Q: What is the target, and where does the binder sit?

A: It is a Peptidase M15A C-terminal domain-containing protein from Bacteroidales. The site spans a strand, a helix and neighbouring loops. All structures and outcomes here are computed rather than measured.

Q: The target sequence is: MKHFTIEELTHSDTAIGHSIANNPGAVERENLRRLAERVLDPARERLGAPIYVNSGYRNCAVNRLVGGARRSYHLQGRAADLDTRSGRNAELMRILQSLPHTELLWEQGGRWIHVAL

The starting minibinder, 70 residues long, is: DEEIERLFRRMQEYLNEQWEYLKALQELIYEAGLEDSPEGRRIQRLIEQNSALSYEFITLMEAYRAAQAA

Predicted structure:
Amino acid sequence: MKHFTIEELTHSDTAIGHSIANNPGAVERENLRRLAERVLDPARERLGAPIYVNSGYRNCAVNRLVGGARRSYHLQGRAADLDTRSGRNAELMRILQSLPHTELLWEQGGRWIHVAL
Amino acid sequence: DEEIERLFRRMQEYLNEQWEYLKALQELIYEAGLEDSPEGRRIQRLIEQNSALSYEFITLMEAYRAAQAA
Repeated sequence: MKHFTIEELTHSDTAIGHSIANNPGAVERENLRRLAERVLDPARERLGAPIYVNSGYRNCAVNRLVGGARRSYHLQGRAADLDTRSGRNAELMRILQSLPHTELLWEQGGRWIHVAL
Repeated sequence: DEEIERLFRRMQEYLNEQWEYLKALQELIYEAGLEDSPEGRRIQRLIEQNSALSYEFITLMEAYRAAQAA
């Protein structure tokens, strides 16, 4: 992993605000590593600018609080919600379209991009 | 012209509102235990269609603006 850390991909303001531990297990950590190495790092390098992770791994409690699906890829450490925060989400989407993914969604008019491996 | 830009913005607002309703429906369908049912798969497909259409309008807006700047 070059540009992302497991800590960054598991950080949750929702979890912190509710005093919930959001710690992935070994399987979920390996999934996050694969997501970062095969998708997020290449995307970051091609964009040439920061990509912010609004949400990565979610445990069951966190996922329920944010209204996530019961079988969400976030529960498995296989998804991240991304935002350039520089008005470049359309460019990031084009880059992600050319990278491996099981799911890639332009959410809420492009306020963030959901990608899963 | 200001009118075409206004229509692009209004269409994006419509698609964002649709997204909100689709997500709300998905939540209710999943709470009813239907996530792995035809209904659960159908609502997910509709969300994917909204995603594709919304992105398509963004790229059309970008192309229009680029043509006007040339």

How do they meet?

A: The binder's first helix lays Trp19 against target Glu107, Gln108 and Trp112. Its second helix runs along target Leu105 and Trp106, while its acidic connecting loop meets target Arg70 and Arg71.

Q: Do the replacements E31N and D36G make this a weaker binder?

A: Yes, it is predicted to be weaker, so the start remains the working design. In the binder's loop, Gly36 gives up aspartate's salt bridge to target Arg71, although Glu35 picks one up. On its first helix, Asn31 only grazes target Arg70, and Asn16 and Trp19 lose hydrogen bonds. Neither replacement can be blamed alone.

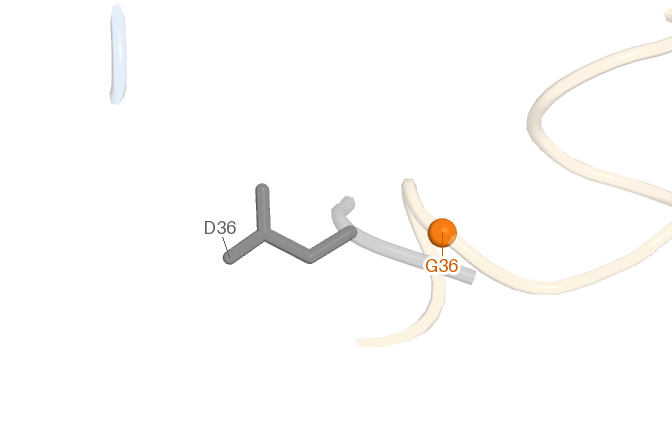
D36G, with no target residue near enough to draw; close-ups show old side chains in gray, new ones in orange and target residues in blue. The close-ups each come from a single predicted structure, whose polar contacts are dashed; the text goes by what most predictions agree on, which may be fewer bonds.

Q: Is I43V harmful or helpful to the complex?

A: Neither; it is modelled as roughly neutral and is not kept. This second-helix position has no lasting target contact with either side chain.

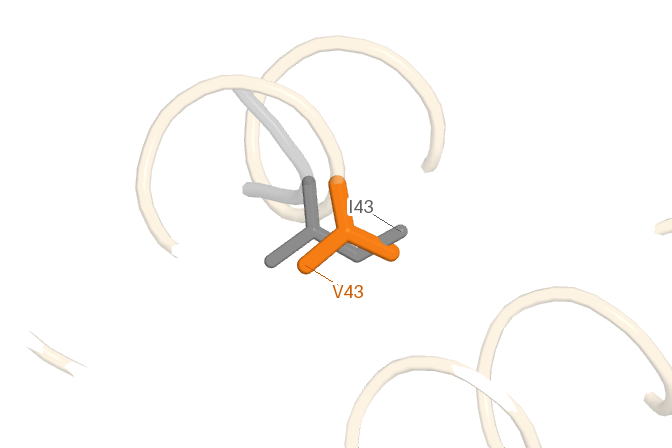
I43V, with no target residue close enough to show.

Q: Where does the candidate with E31K and E48D land relative to the working design?

A: Far below it, with no reliable predicted pose. Binder Glu48, on the second helix, rests against target Leu105, whereas Glu31 has no steady partner. The shorter aspartate may lose that packing, or the lysine may repel the target's arginines.

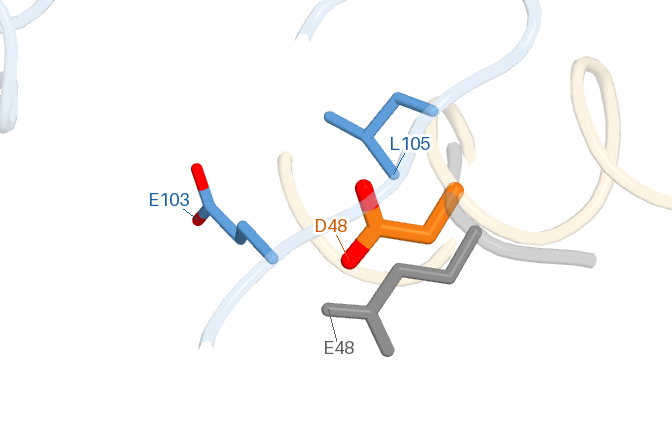
E48D beside target Glu103 and Leu105.

Q: Is N16P likely to gain or lose affinity?

A: Likely neither; predicted affinity holds, and Asn16 stays. On the binder's first helix, proline trades a hydrogen bond to the backbone of target Gly109 for packing against Gln108 and Gly109, perhaps an even exchange.

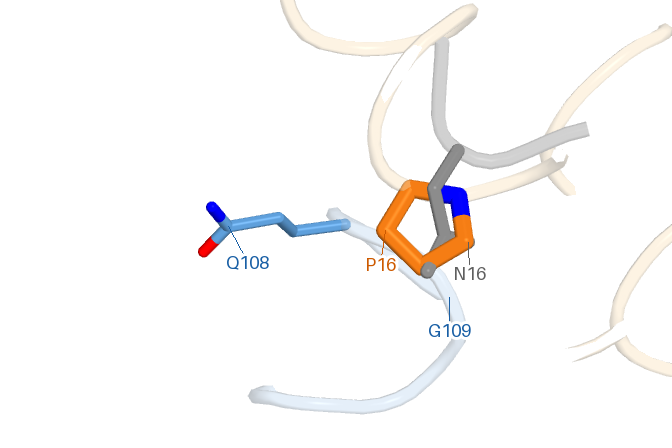
N16P beside target Gln108 and Gly109.

Q: Do E20D and D36T weaken binding?

A: Yes, predicted binding is far weaker, and the binder cannot be placed with confidence. In the working design, first-helix Glu20 hydrogen-bonds to target Gln108, and Asp36 pairs with target Arg71. Shortening one and neutralising the other may undermine both links.

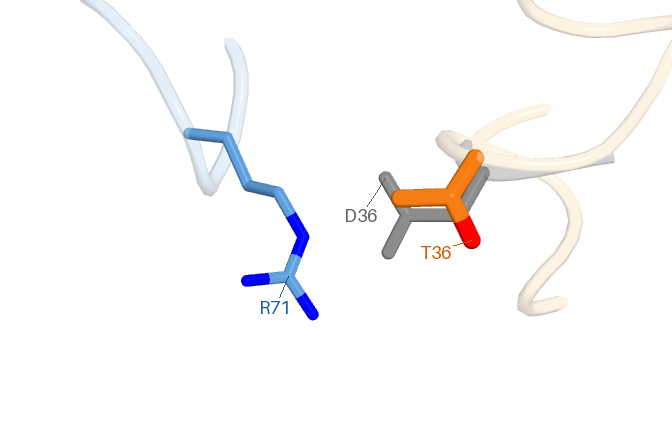
D36T laid onto the earlier pose, with target Arg71.

Q: Does D36H help or harm the complex?

A: It is predicted to harm it. Binder His36 still lies against target Arg71 and hydrogen-bonds to it, but the salt bridge is gone. This suggests that the negative charge itself matters, and Asp36 stays.

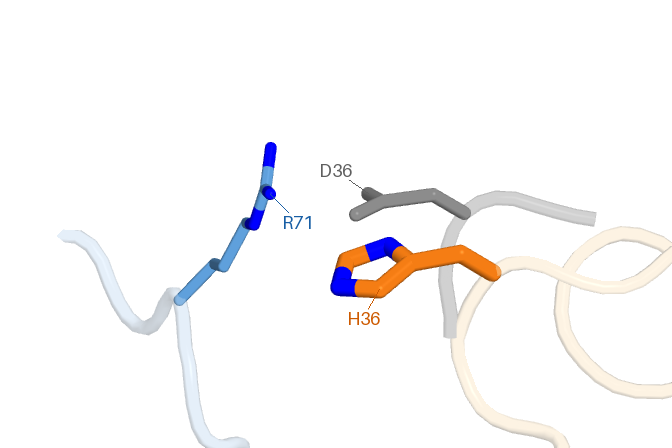
D36H beside target Arg71.

Q: Where do E31R and S54E place the binder?

A: Far below the working design, without a dependable modelled pose. The small Ser54 on the binder's second helix hydrogen-bonds to target Trp106, and glutamate may crowd that spot. The charge reversal at binder position 31 could also contribute.

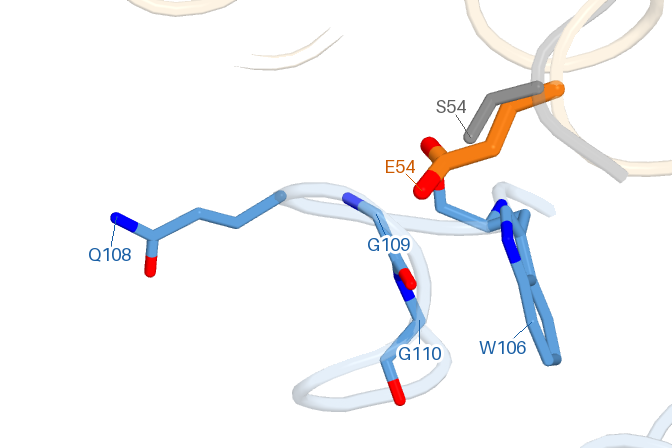
S54E laid onto the earlier pose, with target Trp106, Gln108, Gly109 and Gly110.

Q: Should E27R gain or lose affinity?

A: It is expected to gain, and becomes the working design. Neither glutamate nor arginine at this first-helix position touches the target steadily, so the contacts do not explain the result.

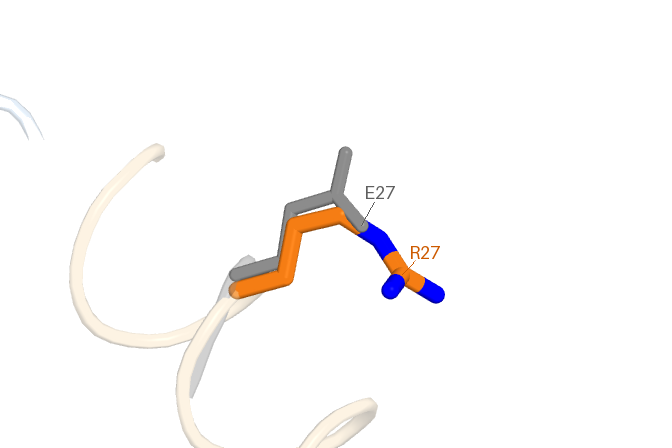
E27R, with no target residue near enough to draw.

Q: Does E62D make a weaker binder?

A: No, predicted binding is about unchanged, and Glu62 stays. Late in the binder's second helix, the shorter aspartate loses the salt bridge to target Arg94 and only brushes Ala90. That bridge therefore seems dispensable.

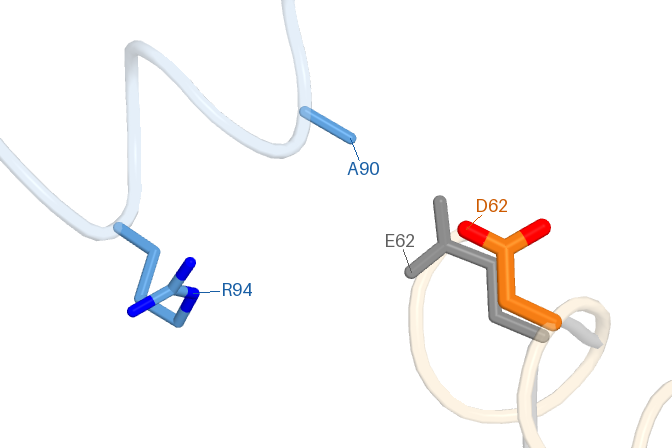
E62D with target Ala90 and Arg94.

Q: Is Y30W with E48D harmful or helpful?

A: Very harmful in the prediction. On the binder's first helix, Trp30 extends tyrosine's contact with target Ala69 to Gly68, while on the second, Asp48 scarcely reaches target Leu105. Binder Trp19 and Glu35 also lose hydrogen bonds. E48D is again a suspect, but the bulkier ring could be responsible too.

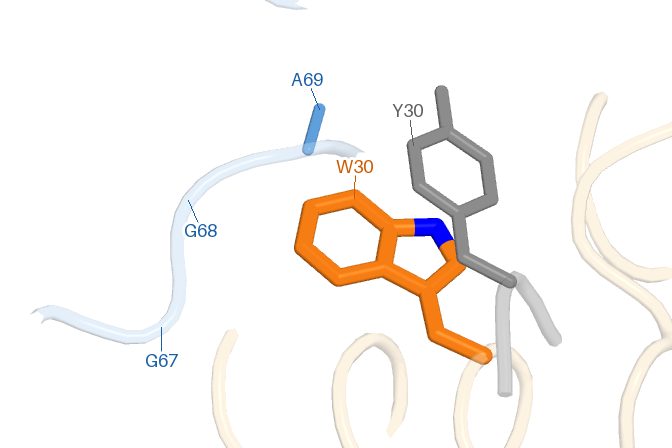
Y30W beside target Gly67, Gly68 and Ala69.

Q: Where does W19L land against the working design?

A: Far below it, and the predicted placement becomes uncertain. Binder Trp19 lies against target Glu107, Gln108 and Trp112 and hydrogen-bonds to Glu107. Leucine lacks both the broad ring and its hydrogen-bond donor, so hydrophobicity alone appears insufficient.

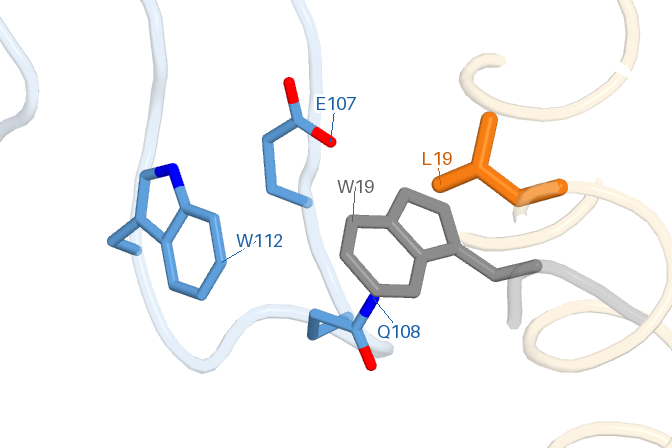
W19L with target Glu107, Gln108 and Trp112.

Q: Is the candidate with E48D and Y55A likely to gain or lose affinity?

A: It is expected to lose a great deal, and no trustworthy pose emerges. Binder Tyr55, on the second helix, nestles among target Ala90, Met93 and Trp106. Alanine probably leaves that space empty, though E48D prevents a clean attribution.

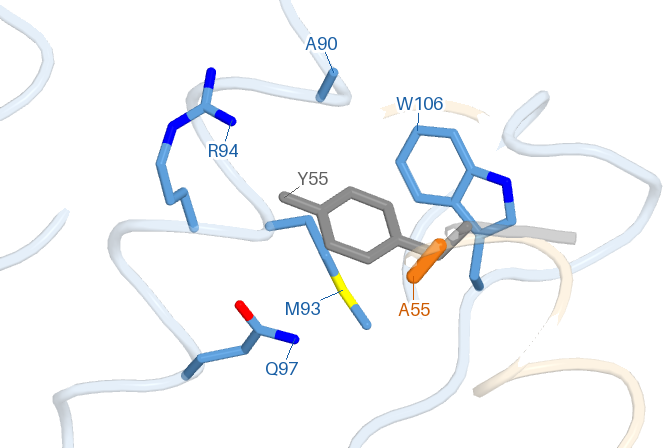
Y55A laid onto the earlier pose, with target Ala90, Met93, Arg94, Gln97 and Trp106.

Q: Do E20L and Y55F make the binder weaker?

A: No, it is predicted to be stronger, and both are carried forward. Binder Phe55 gives up tyrosine's hydrogen bond to the backbone of target Ala90, but keeps the ring's packing and adds target Arg94. Binder Leu20 loses the hydrogen bond to target Gln108, as Ser54 does to target Trp106. A nonpolar ring may suit this largely hydrophobic patch, but either replacement could supply the gain.

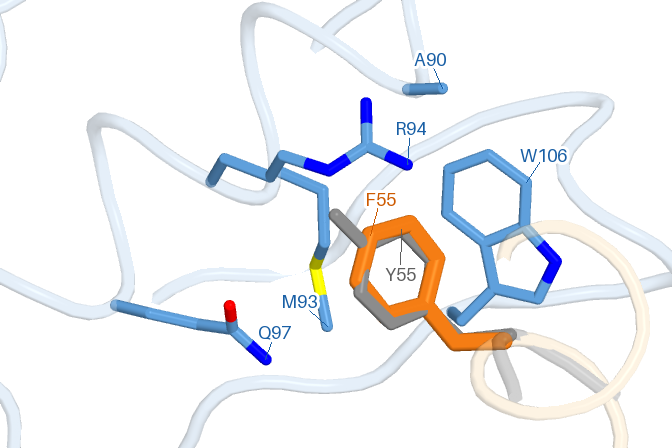
Y55F with target Ala90, Met93, Arg94, Gln97 and Trp106.

Q: Are Y30D and I58V harmful or helpful together?

A: Helpful, as modelled, and both join the working design. Binder position 30 moves from packing against target Ala69 to lying against Arg70, with hydrogen bonds involving both backbones. Second-helix Val58 keeps isoleucine's contact with target Trp106, and binder Ser54 regains its bond there, while Trp19 and Glu35 lose hydrogen bonds. An acid plausibly suits the target's basic loop, though its effect is not isolated.

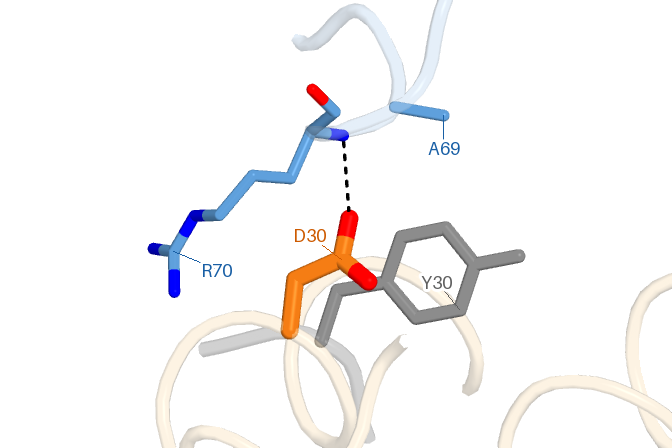
Y30D beside target Ala69 and Arg70.

Q: Where does Q12H with V58T land?

A: On par with the working design in the prediction, so neither is kept. First-helix His12 sits against target Gly109, which glutamine only skims. Binder Thr58 adds a hydrogen bond to target Trp106, but binder Ser54 and Thr59 lose theirs, which may cancel any benefit.

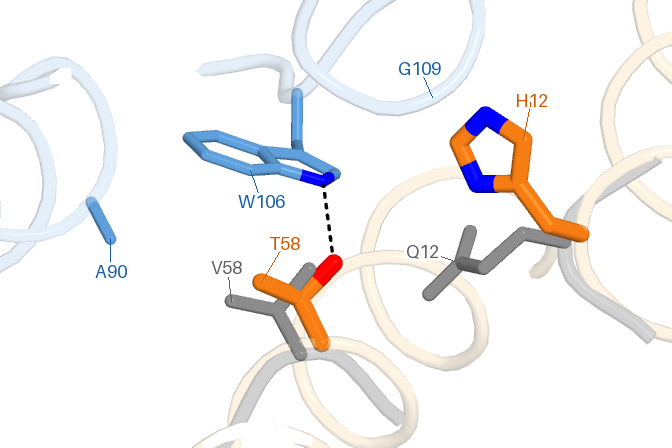
V58T and Q12H with target Ala90, Trp106 and Gly109.

Q: Are Q26R and V58T likely to raise or lower affinity?

A: Likely neither; computed affinity holds, and the working design stands. First-helix Arg26 meets target Ala69 more fully than glutamine does, and binder Thr58 still leans on target Trp106. Binder Trp19 and Lys23 gain polar links to target Glu107, perhaps offset by contacts lost from binder Ser51, Ser54 and Thr59.

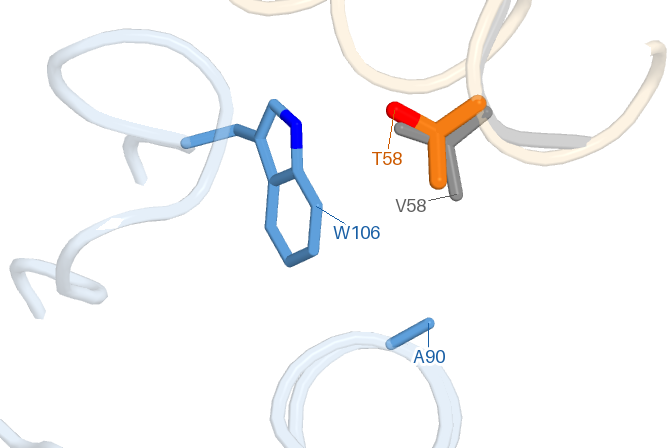
V58T beside target Ala90 and Trp106.

Q: Do Q12H and E48K weaken binding?

A: No, predicted binding is about the same, and neither is adopted. Binder His12 again meets target Gly109. Lys48 removes the like-charge pairing with target Glu103 and still reaches Leu105, but binder Gln44 loses its hydrogen bond to Glu103. Length may matter more than charge at position 48.

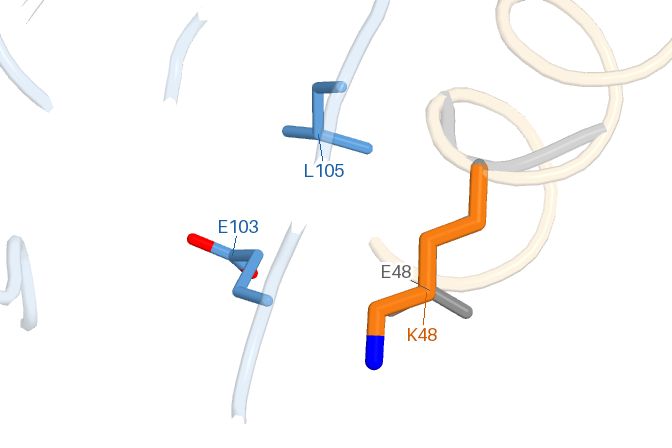
E48K beside target Glu103 and Leu105.

Q: Which design comes out best overall?

A: The one carrying E20L, E27R, Y30D, Y55F and I58V. It is predicted to bind far better than the start, with a confidently modelled interface.

Its sequence is: DEEIERLFRRMQEYLNEQWLYLKALQRLIDEAGLEDSPEGRRIQRLIEQNSALSFEFVTLMEAYRAAQAA

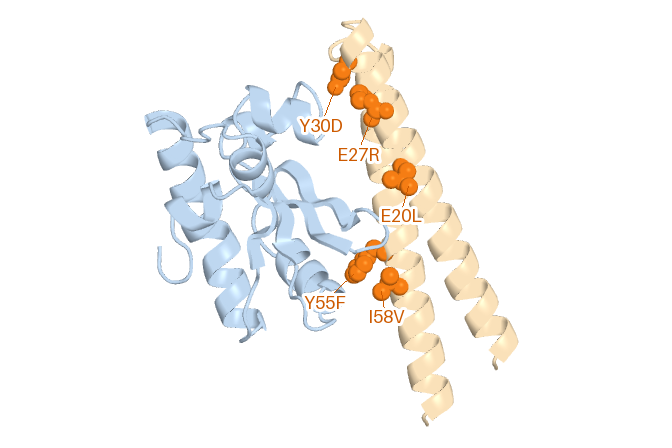
The whole final complex, with the target pale blue, the binder pale orange and side chains that differ from the start as orange spheres.

Q: What does this target want from a binder?

A: The predictions favor aromatic anchors: binder Trp19 against target Glu107, Gln108 and Trp112, and binder Phe55 among target Ala90, Met93, Arg94 and Trp106. Compact binder residues Ser51, Ser54 and Val58 line target Trp106, and a long side chain at binder position 48 reaches target Leu105. Binder acids at 30, 35 and 36 face target Arg70 and Arg71. Binder Arg27 is favored too, for reasons the contacts leave open.

They disfavor swapping binder Trp19 for leucine or removing the charge of Asp36. Aspartate at binder position 48, glutamate at 54, alanine at 55 and a positive charge at 31 also look risky, though each appears only alongside another replacement.